Reshaping a nanobody against a SnoaL-like protein

Our starting design was a nanobody that sat against a SnoaL-like domain-containing protein from Actinomycetes, with its framework along a target helix and its CDR3 loop reaching toward the target's strands.

The nanobody: QVQLVESGGGLVQPGGSLRLSCAASGRLFDDDSMNWVRQPPGKGLEWVSGIEPEDGETTYADSVEGRFTIIRDNDKKMVYLQMTSLKTEDTAVYYCARTTGLFSDVVYEGQGTQVTVSS

The target: MTDALVIEQYYAILDSGRIDDAVALLDEQIQFAIVLPGTVRRGHSRADMLSYLRGRPPVDRRHVLLRTSRAGDVQFAYGSVVENETKTTGYFLAAMHLDADGGIDAYEVSFDTEFSILSKELAHDTRD

Predicted structure:
Amino acid sequence: MTDALVIEQYYAILDSGRIDDAVALLDEQIQFAIVLPGTVRRGHSRADMLSYLRGRPPVDRRHVLLRTSRAGDVQFAYGSVVENETKTTGYFLAAMHLDADGGIDAYEVSFDTEFSILSKELAHDTRD
Amino acid sequence: QVQLVESGGGLVQPGGSLRLSCAASGRLFDDDSMNWVRQPPGKGLEWVSGIEPEDGETTYADSVEGRFTIIRDNDKKMVYLQMTSLKTEDTAVYYCARTTGLFSDVVYEGQGTQVTVSS
Repeated sequence: MTDALVIEQYYAILDSGRIDDAVALLDEQIQFAIVLPGTVRRGHSRADMLSYLRGRPPVDRRHVLLRTSRAGDVQFAYGSVVENETKTTGYFLAAMHLDADGGIDAYEVSFDTEFSILSKELAHDTRD
Repeated sequence: QVQLVESGGGLVQPGGSLRLSCAASGRLFDDDSMNWVRQPPGKGLEWVSGIEPEDGETTYADSVEGRFTIIRDNDKKMVYLQMTSLKTEDTAVYYCARTTGLFSDVVYEGQGTQVTVSS
């Protein structure tokens, strides 16, 4: 029995560069919103998410999950985005709703480039 | 307001060439990474090429490298995509887009230009 959350699996697969495998965790009719400063990207299918991800320039990106939680059929993650191994480009708050079969059928993520809800001490725990 | 206007598309035969143009307005062009992104008929978006504002470094998707060249002219606020050795698989609407710098997200502000490669 795995204790890994589906939201953790999604980001791990996505960060490995296997975009097709990551979006396969999504329901075909997933509803999603990606909230960026000044704009929102919305979609209503797995194909829309694949189009969004493939429409961006390639970059070495990793989602560092700092806190995760589960409340019933909803999973949450708060973390940072690190690009090119060392550059923290911002912080994200994500939520995923799971259907009865465990597929992701709704997803929202919000990004902020400068604000973190965690203390500086927690953000520096891994500096050594 | 920043606006991007794509042009130069058309019908060409396989092996042909086209040059796409993207006219930009506003102050953001000089500091933005600029990109070409295409959407083949009935398919999703596919990033094609990008060019950096300061050093002019260019990047290309594997499917177009060696055949396409992205060029920017900051004085004229223009970006070009020189396409050669065109294939039927290059048929798509081509969009010019800037990268926000936030999570490398791409912003689309024009209607695109249609390229059709057909025998």

Every structure and outcome here came from computation, with nothing measured at the bench. Residues are numbered sequentially along each chain, rather than by an antibody scheme.

In the binder's framework, L45 made a backbone hydrogen bond to target S51, while W47 bonded backbone to backbone with target R54 and lay across G55 through P58. In CDR3, L102 rested against target P37 and T113. Binder F103 nestled against target V81, T89, G90 and F111, with a backbone hydrogen bond to R61. Binder D105 and V106 both engaged target R41.

1. We began with S104→D and D105→E. Binder S104 only grazed target R56, P57, V59, R61 and E83, whereas D105 touched target L36, formed a salt bridge with R41 and hydrogen-bonded to Y52. The pair underperformed the starting design in silico and was dropped. The model could not place this variant reliably, so no contacts tell us which mutation was responsible.

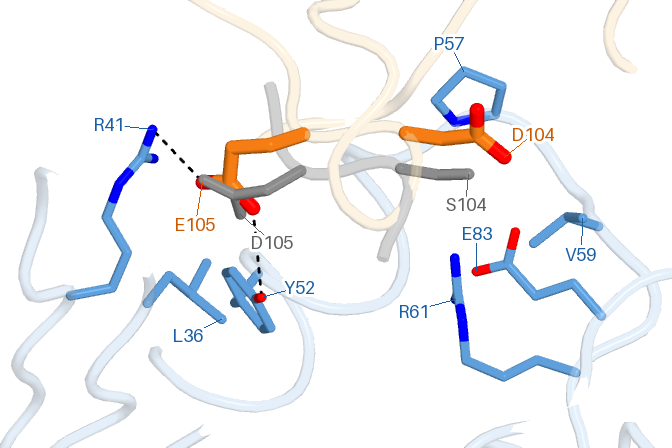
S104→D and D105→E near target R41, Y52 and R61, with old side chains gray, new ones orange and target residues blue. Dashes in these pictures mark polar contacts in a single prediction; the text goes by what most predictions agree on, which may be fewer bonds.

2. Next came S104→M alone, at that same lightly engaged serine. It was a far poorer predicted binder, and we kept the serine. No dependable binding arrangement emerged, though one possibility is that methionine was too long for this partly polar spot.

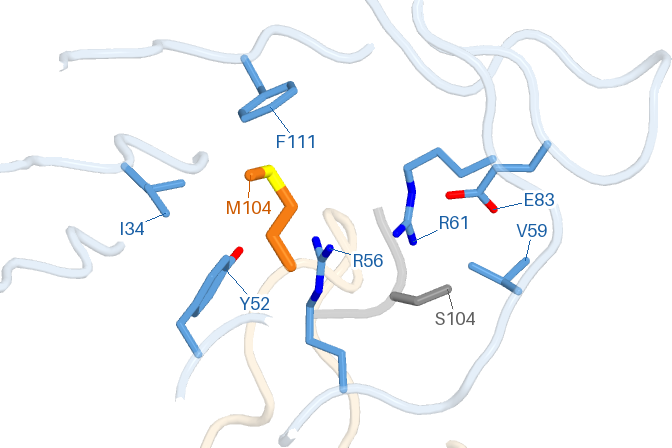
S104→M, laid onto the earlier design's pose, near target R56, V59, R61 and E83.

3. D105→W put a large aromatic ring in place of the aspartate that met target L36, R41 and Y52. Predicted binding was about unchanged, so the aspartate stayed. The tryptophan lay against target I34, L36, Y52, V109 and F111, and the nanobody shifted. Binder T100 reached target P37, L102 traded target T113 for K87 and T89, and V106 lost its backbone bond to target R41. New hydrophobic contact apparently offset the lost polar bonds.

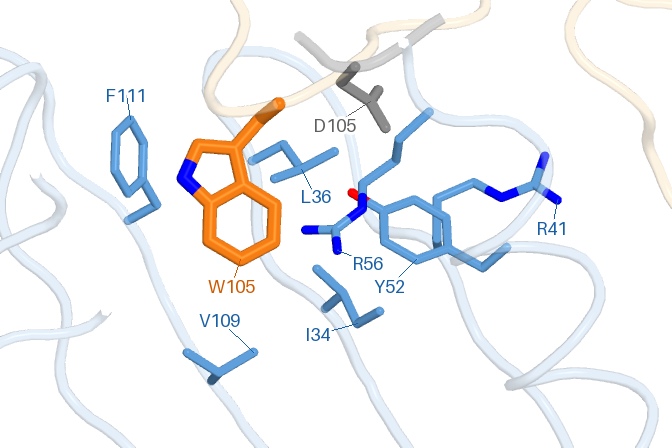
D105→W among target I34, L36, R41, Y52 and F111.

4. This step combined N35→I and T99→F, at binder positions that each just brushed target P57. By the model, the variant was far less likely to bind, and it was set aside. It had no trustworthy pose. Added bulk near the target's loop may have interfered, but we cannot separate the mutations.

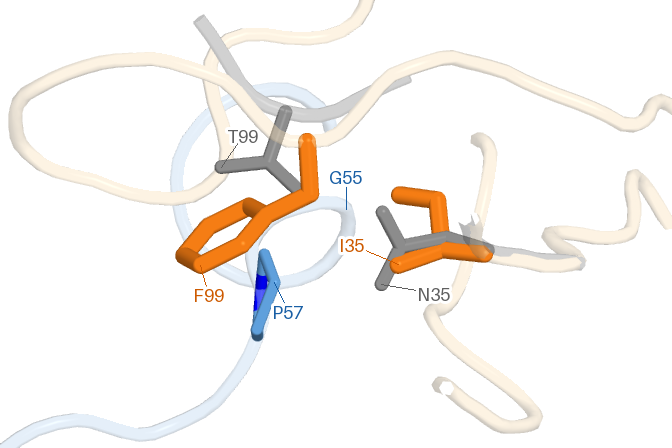
N35→I and T99→F, laid onto the earlier design's pose, beside target G55 and P57.

5. Then came S104→N and V106→L. The serine skimmed the region around target P57, while the valine leaned on that proline and made a backbone hydrogen bond to target R41. The pair was predicted to stabilize the complex and became the best design so far. Binder N104 hydrogen-bonded to the backbone of target P57 and touched P57 and V59, while L106 preserved the valine's contacts. Binder F103 gained a backbone bond to target R56, and L102 let go of target T113. The asparagine's bond is a tempting explanation, but neither mutation was tested alone.

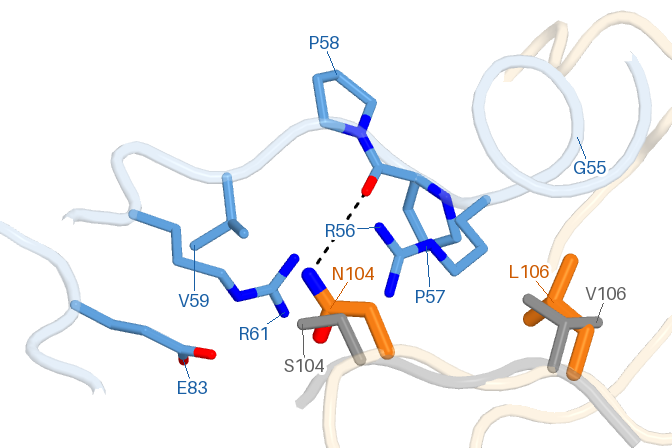
S104→N and V106→L alongside target R56, P57 and V59.

6. On that background, L102→A shortened a side chain that rested on target P37. The result was a better predicted binder, and we carried it forward. The alanine kept target P37 and also reached F111, suggesting that a smaller residue let the loop settle closer.

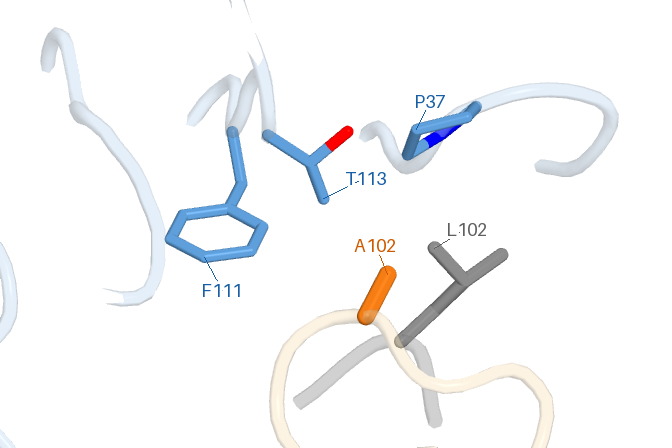
L102→A with target P37, F111 and T113.

7. F103→V replaced a ring that by now touched target I34, L36, R61, V81 and F111, at a residue with a backbone bond to R56. The mutation was predicted to destabilize the complex and was not kept. Valine made backbone bonds to target R56 and R61, but its packing shrank to L36 and F111. It was probably too small to fill the pocket.

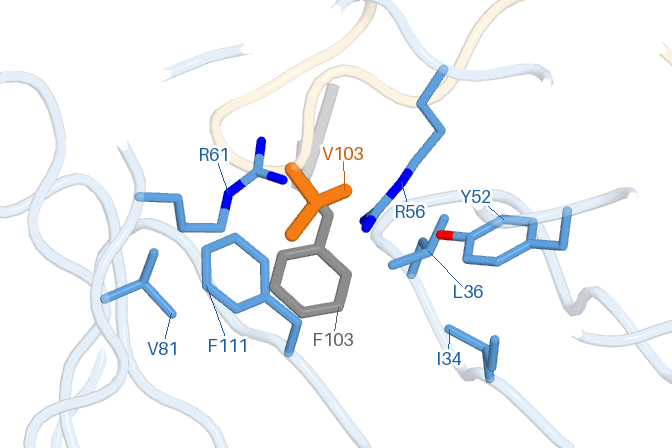
F103→V amid target I34, L36, R61, V81 and F111.

8. A102→P came together with V107→I. The alanine sat against target P37 and F111, and the valine had only glancing contact with target R41. In silico, this variant underperformed the best design so far and was discarded. The proline met target T89 and T113 instead, and the isoleucine found no lasting partner. Binder F103 and D105 stopped packing against target R61 and R41, respectively. Proline may have bent the loop unfavorably, although the isoleucine could have contributed.

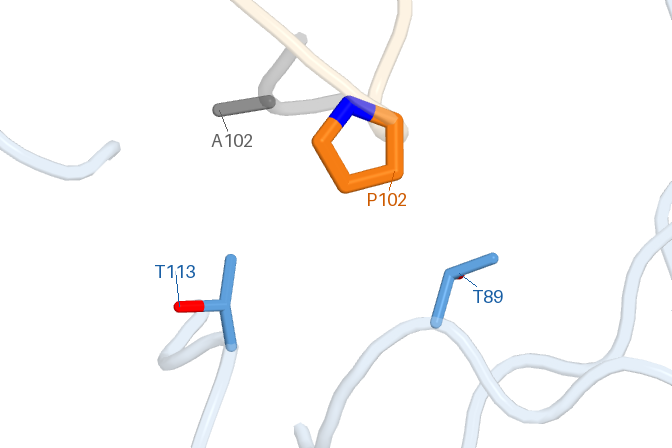
A102→P near target T89 and T113, with the old binder laid onto the new pose.

9. F103→Y added a hydroxyl to the ring lodged among target I34, L36, R61, V81 and F111. By the model, this variant was more likely to bind, and it became the best design so far. Tyrosine retained those contacts and the backbone bond to target R56, adding contact with V109, a backbone bond to R61 and a hydrogen bond to H63. The likely advantage was that the ring still filled the pocket while its hydroxyl found a polar partner.

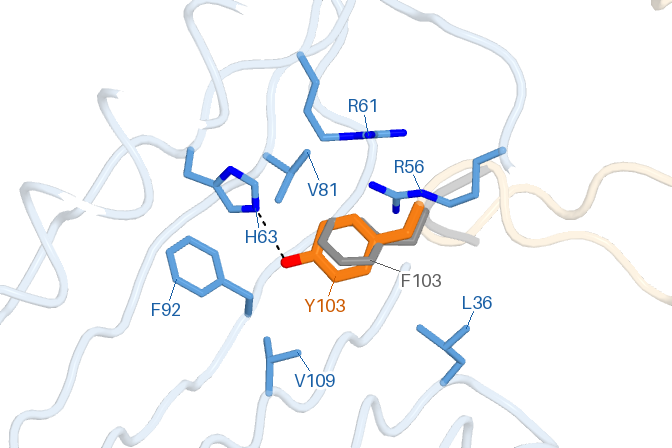
F103→Y surrounded by target L36, R61, H63, V81 and V109.

10. L106→E introduced a charge where leucine lay against target P57 and made a backbone bond to R41. It was predicted to destabilize the complex greatly, so leucine remained. The model gave no reliable placement. Since valine and leucine had both fitted here, the proline surface probably favored a nonpolar neighbor.

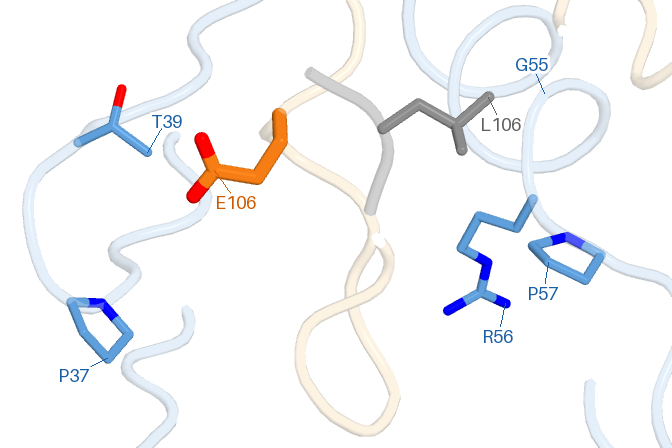
L106→E near target P37, T39, R56 and P57.

11. The next step paired N35→L with D105→N. Binder N35 grazed target P57, while D105 contacted target L36, Y52 and its salt-bridge partner R41. This was a far poorer predicted binder, and neither mutation was retained. Its position on the target was uncertain. Asparagine cannot form the salt bridge, but tryptophan had been tolerated without it, so the change at position 35 may also have mattered.

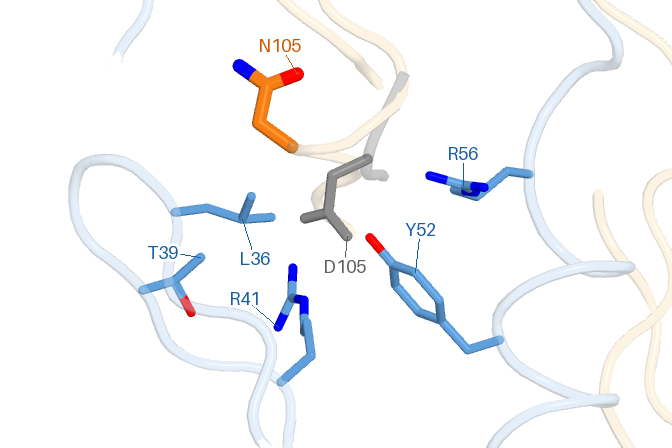
D105→N, laid onto the earlier design's pose, beside target L36, R41 and Y52.

12. Y103→Q and L106→G changed both the tyrosine in the target's pocket and the leucine against target P57. The variant underperformed by a wide margin in silico and was dropped. Glutamine kept the bonds to target R56 and H63 but none of the ring's packing, and glycine made no persistent contact. The nanobody shifted, and its D105 lost the salt bridge to target R41. Hydrogen bonds seemingly could not make up for removing nonpolar surface at both positions.

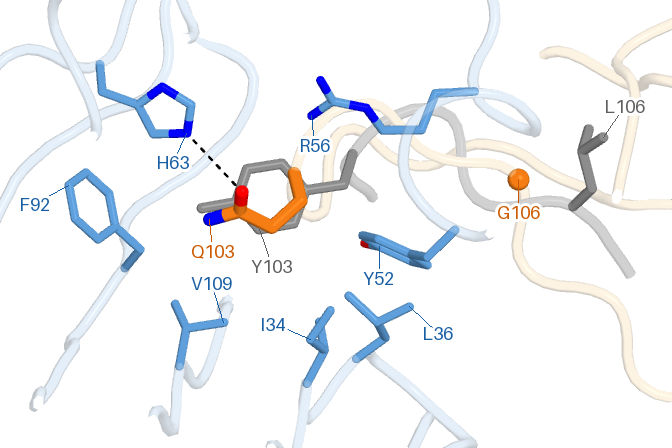
Y103→Q and L106→G with target I34, L36, R56 and H63.

13. Y103→E, on its own, exchanged the ring that filled the pocket and bonded to target H63 for an acid. The model judged it less likely to bind, so tyrosine stayed. Glutamate kept the backbone bonds, touched target L36 and F111 and formed a salt bridge with R56, while binder N104 drew against target P57. Those gains presumably did not repay the loss of the H63 bond and the ring's broader packing.

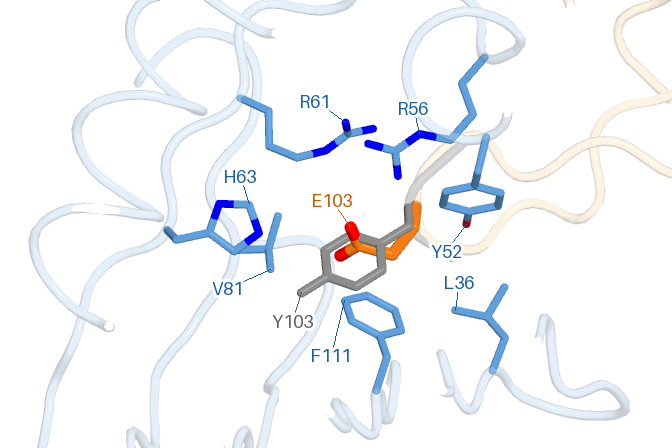
Y103→E among target L36, R56, R61, H63 and F111.

14. N35→L was then combined with N104→Y. Binder N35 brushed target P57, and N104 by this stage only skimmed target R56, P57, V59, R61 and E83. The pair was predicted to destabilize the complex severely and was set aside. Leucine settled against target P57, but the new tyrosine made just faint contact with target L36 and Y52. Binder A102 lost target P37, Y103 its backbone bond to target R56, and L106 its contact with target P57. Bulk at position 104 may have displaced the loop, consistent with the methionine result, though N35→L was never tested alone.

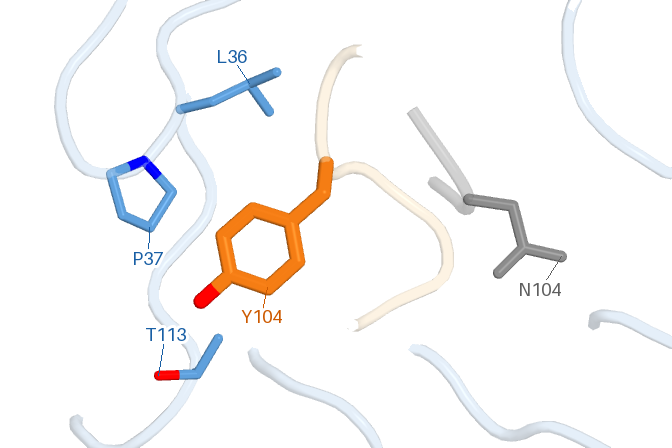
N104→Y near target L36, P37 and T113, with the old binder laid onto the new pose.

15. Y108→L altered a binder residue that only lightly touched target G55. It was a poorer predicted binder, and we kept the tyrosine. Leucine made no consistent contact with the target, but so small a change in contacts does not explain the result.

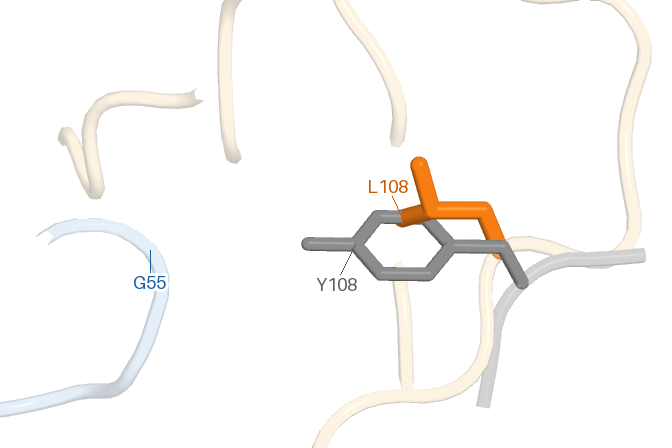
Y108→L beside target G55.

The best design overall was therefore the one from step 9, carrying L102→A, F103→Y, S104→N and V106→L. It far outperformed the starting design in silico, and its interface was modelled with confidence.

Its sequence: QVQLVESGGGLVQPGGSLRLSCAASGRLFDDDSMNWVRQPPGKGLEWVSGIEPEDGETTYADSVEGRFTIIRDNDKKMVYLQMTSLKTEDTAVYYCARTTGAYNDLVYEGQGTQVTVSS

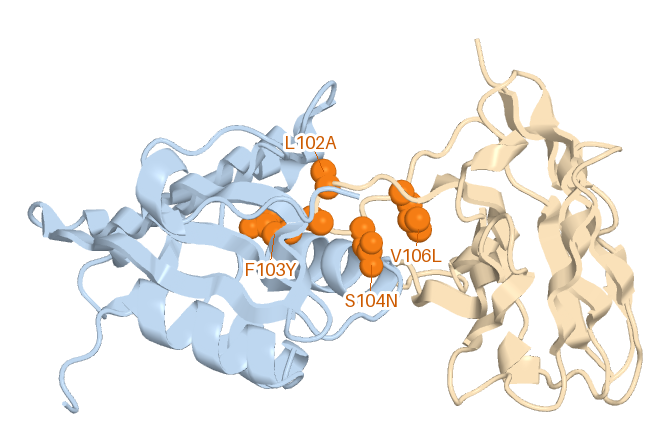
The whole final complex, with the target pale blue, the binder pale orange and side chains that differ from the start as orange spheres.

So what did this target want from a binder? The predictions favored an interface built around binder position 103, with an aromatic ring filling the pocket lined by target I34, L36, V81, V109 and F111. Tyrosine, which also reached target H63, did best of those tried. Around it, they favored a small alanine at 102 and the pairing of a compact, polar asparagine at 104 with a nonpolar leucine at 106. Aspartate at 105 held target R41 and Y52, although tryptophan did about as well through different contacts. Binder L45 and W47, never varied, supported the interface along the target's helix and adjoining loop.

The predictions argued against losing the ring at 103, placing a large side chain at 104, putting an acid at 106 or swapping Y108 for leucine. Proline at 102 and hydrophobic replacements at 35 also looked unfavorable, though they were only ever tried alongside other mutations.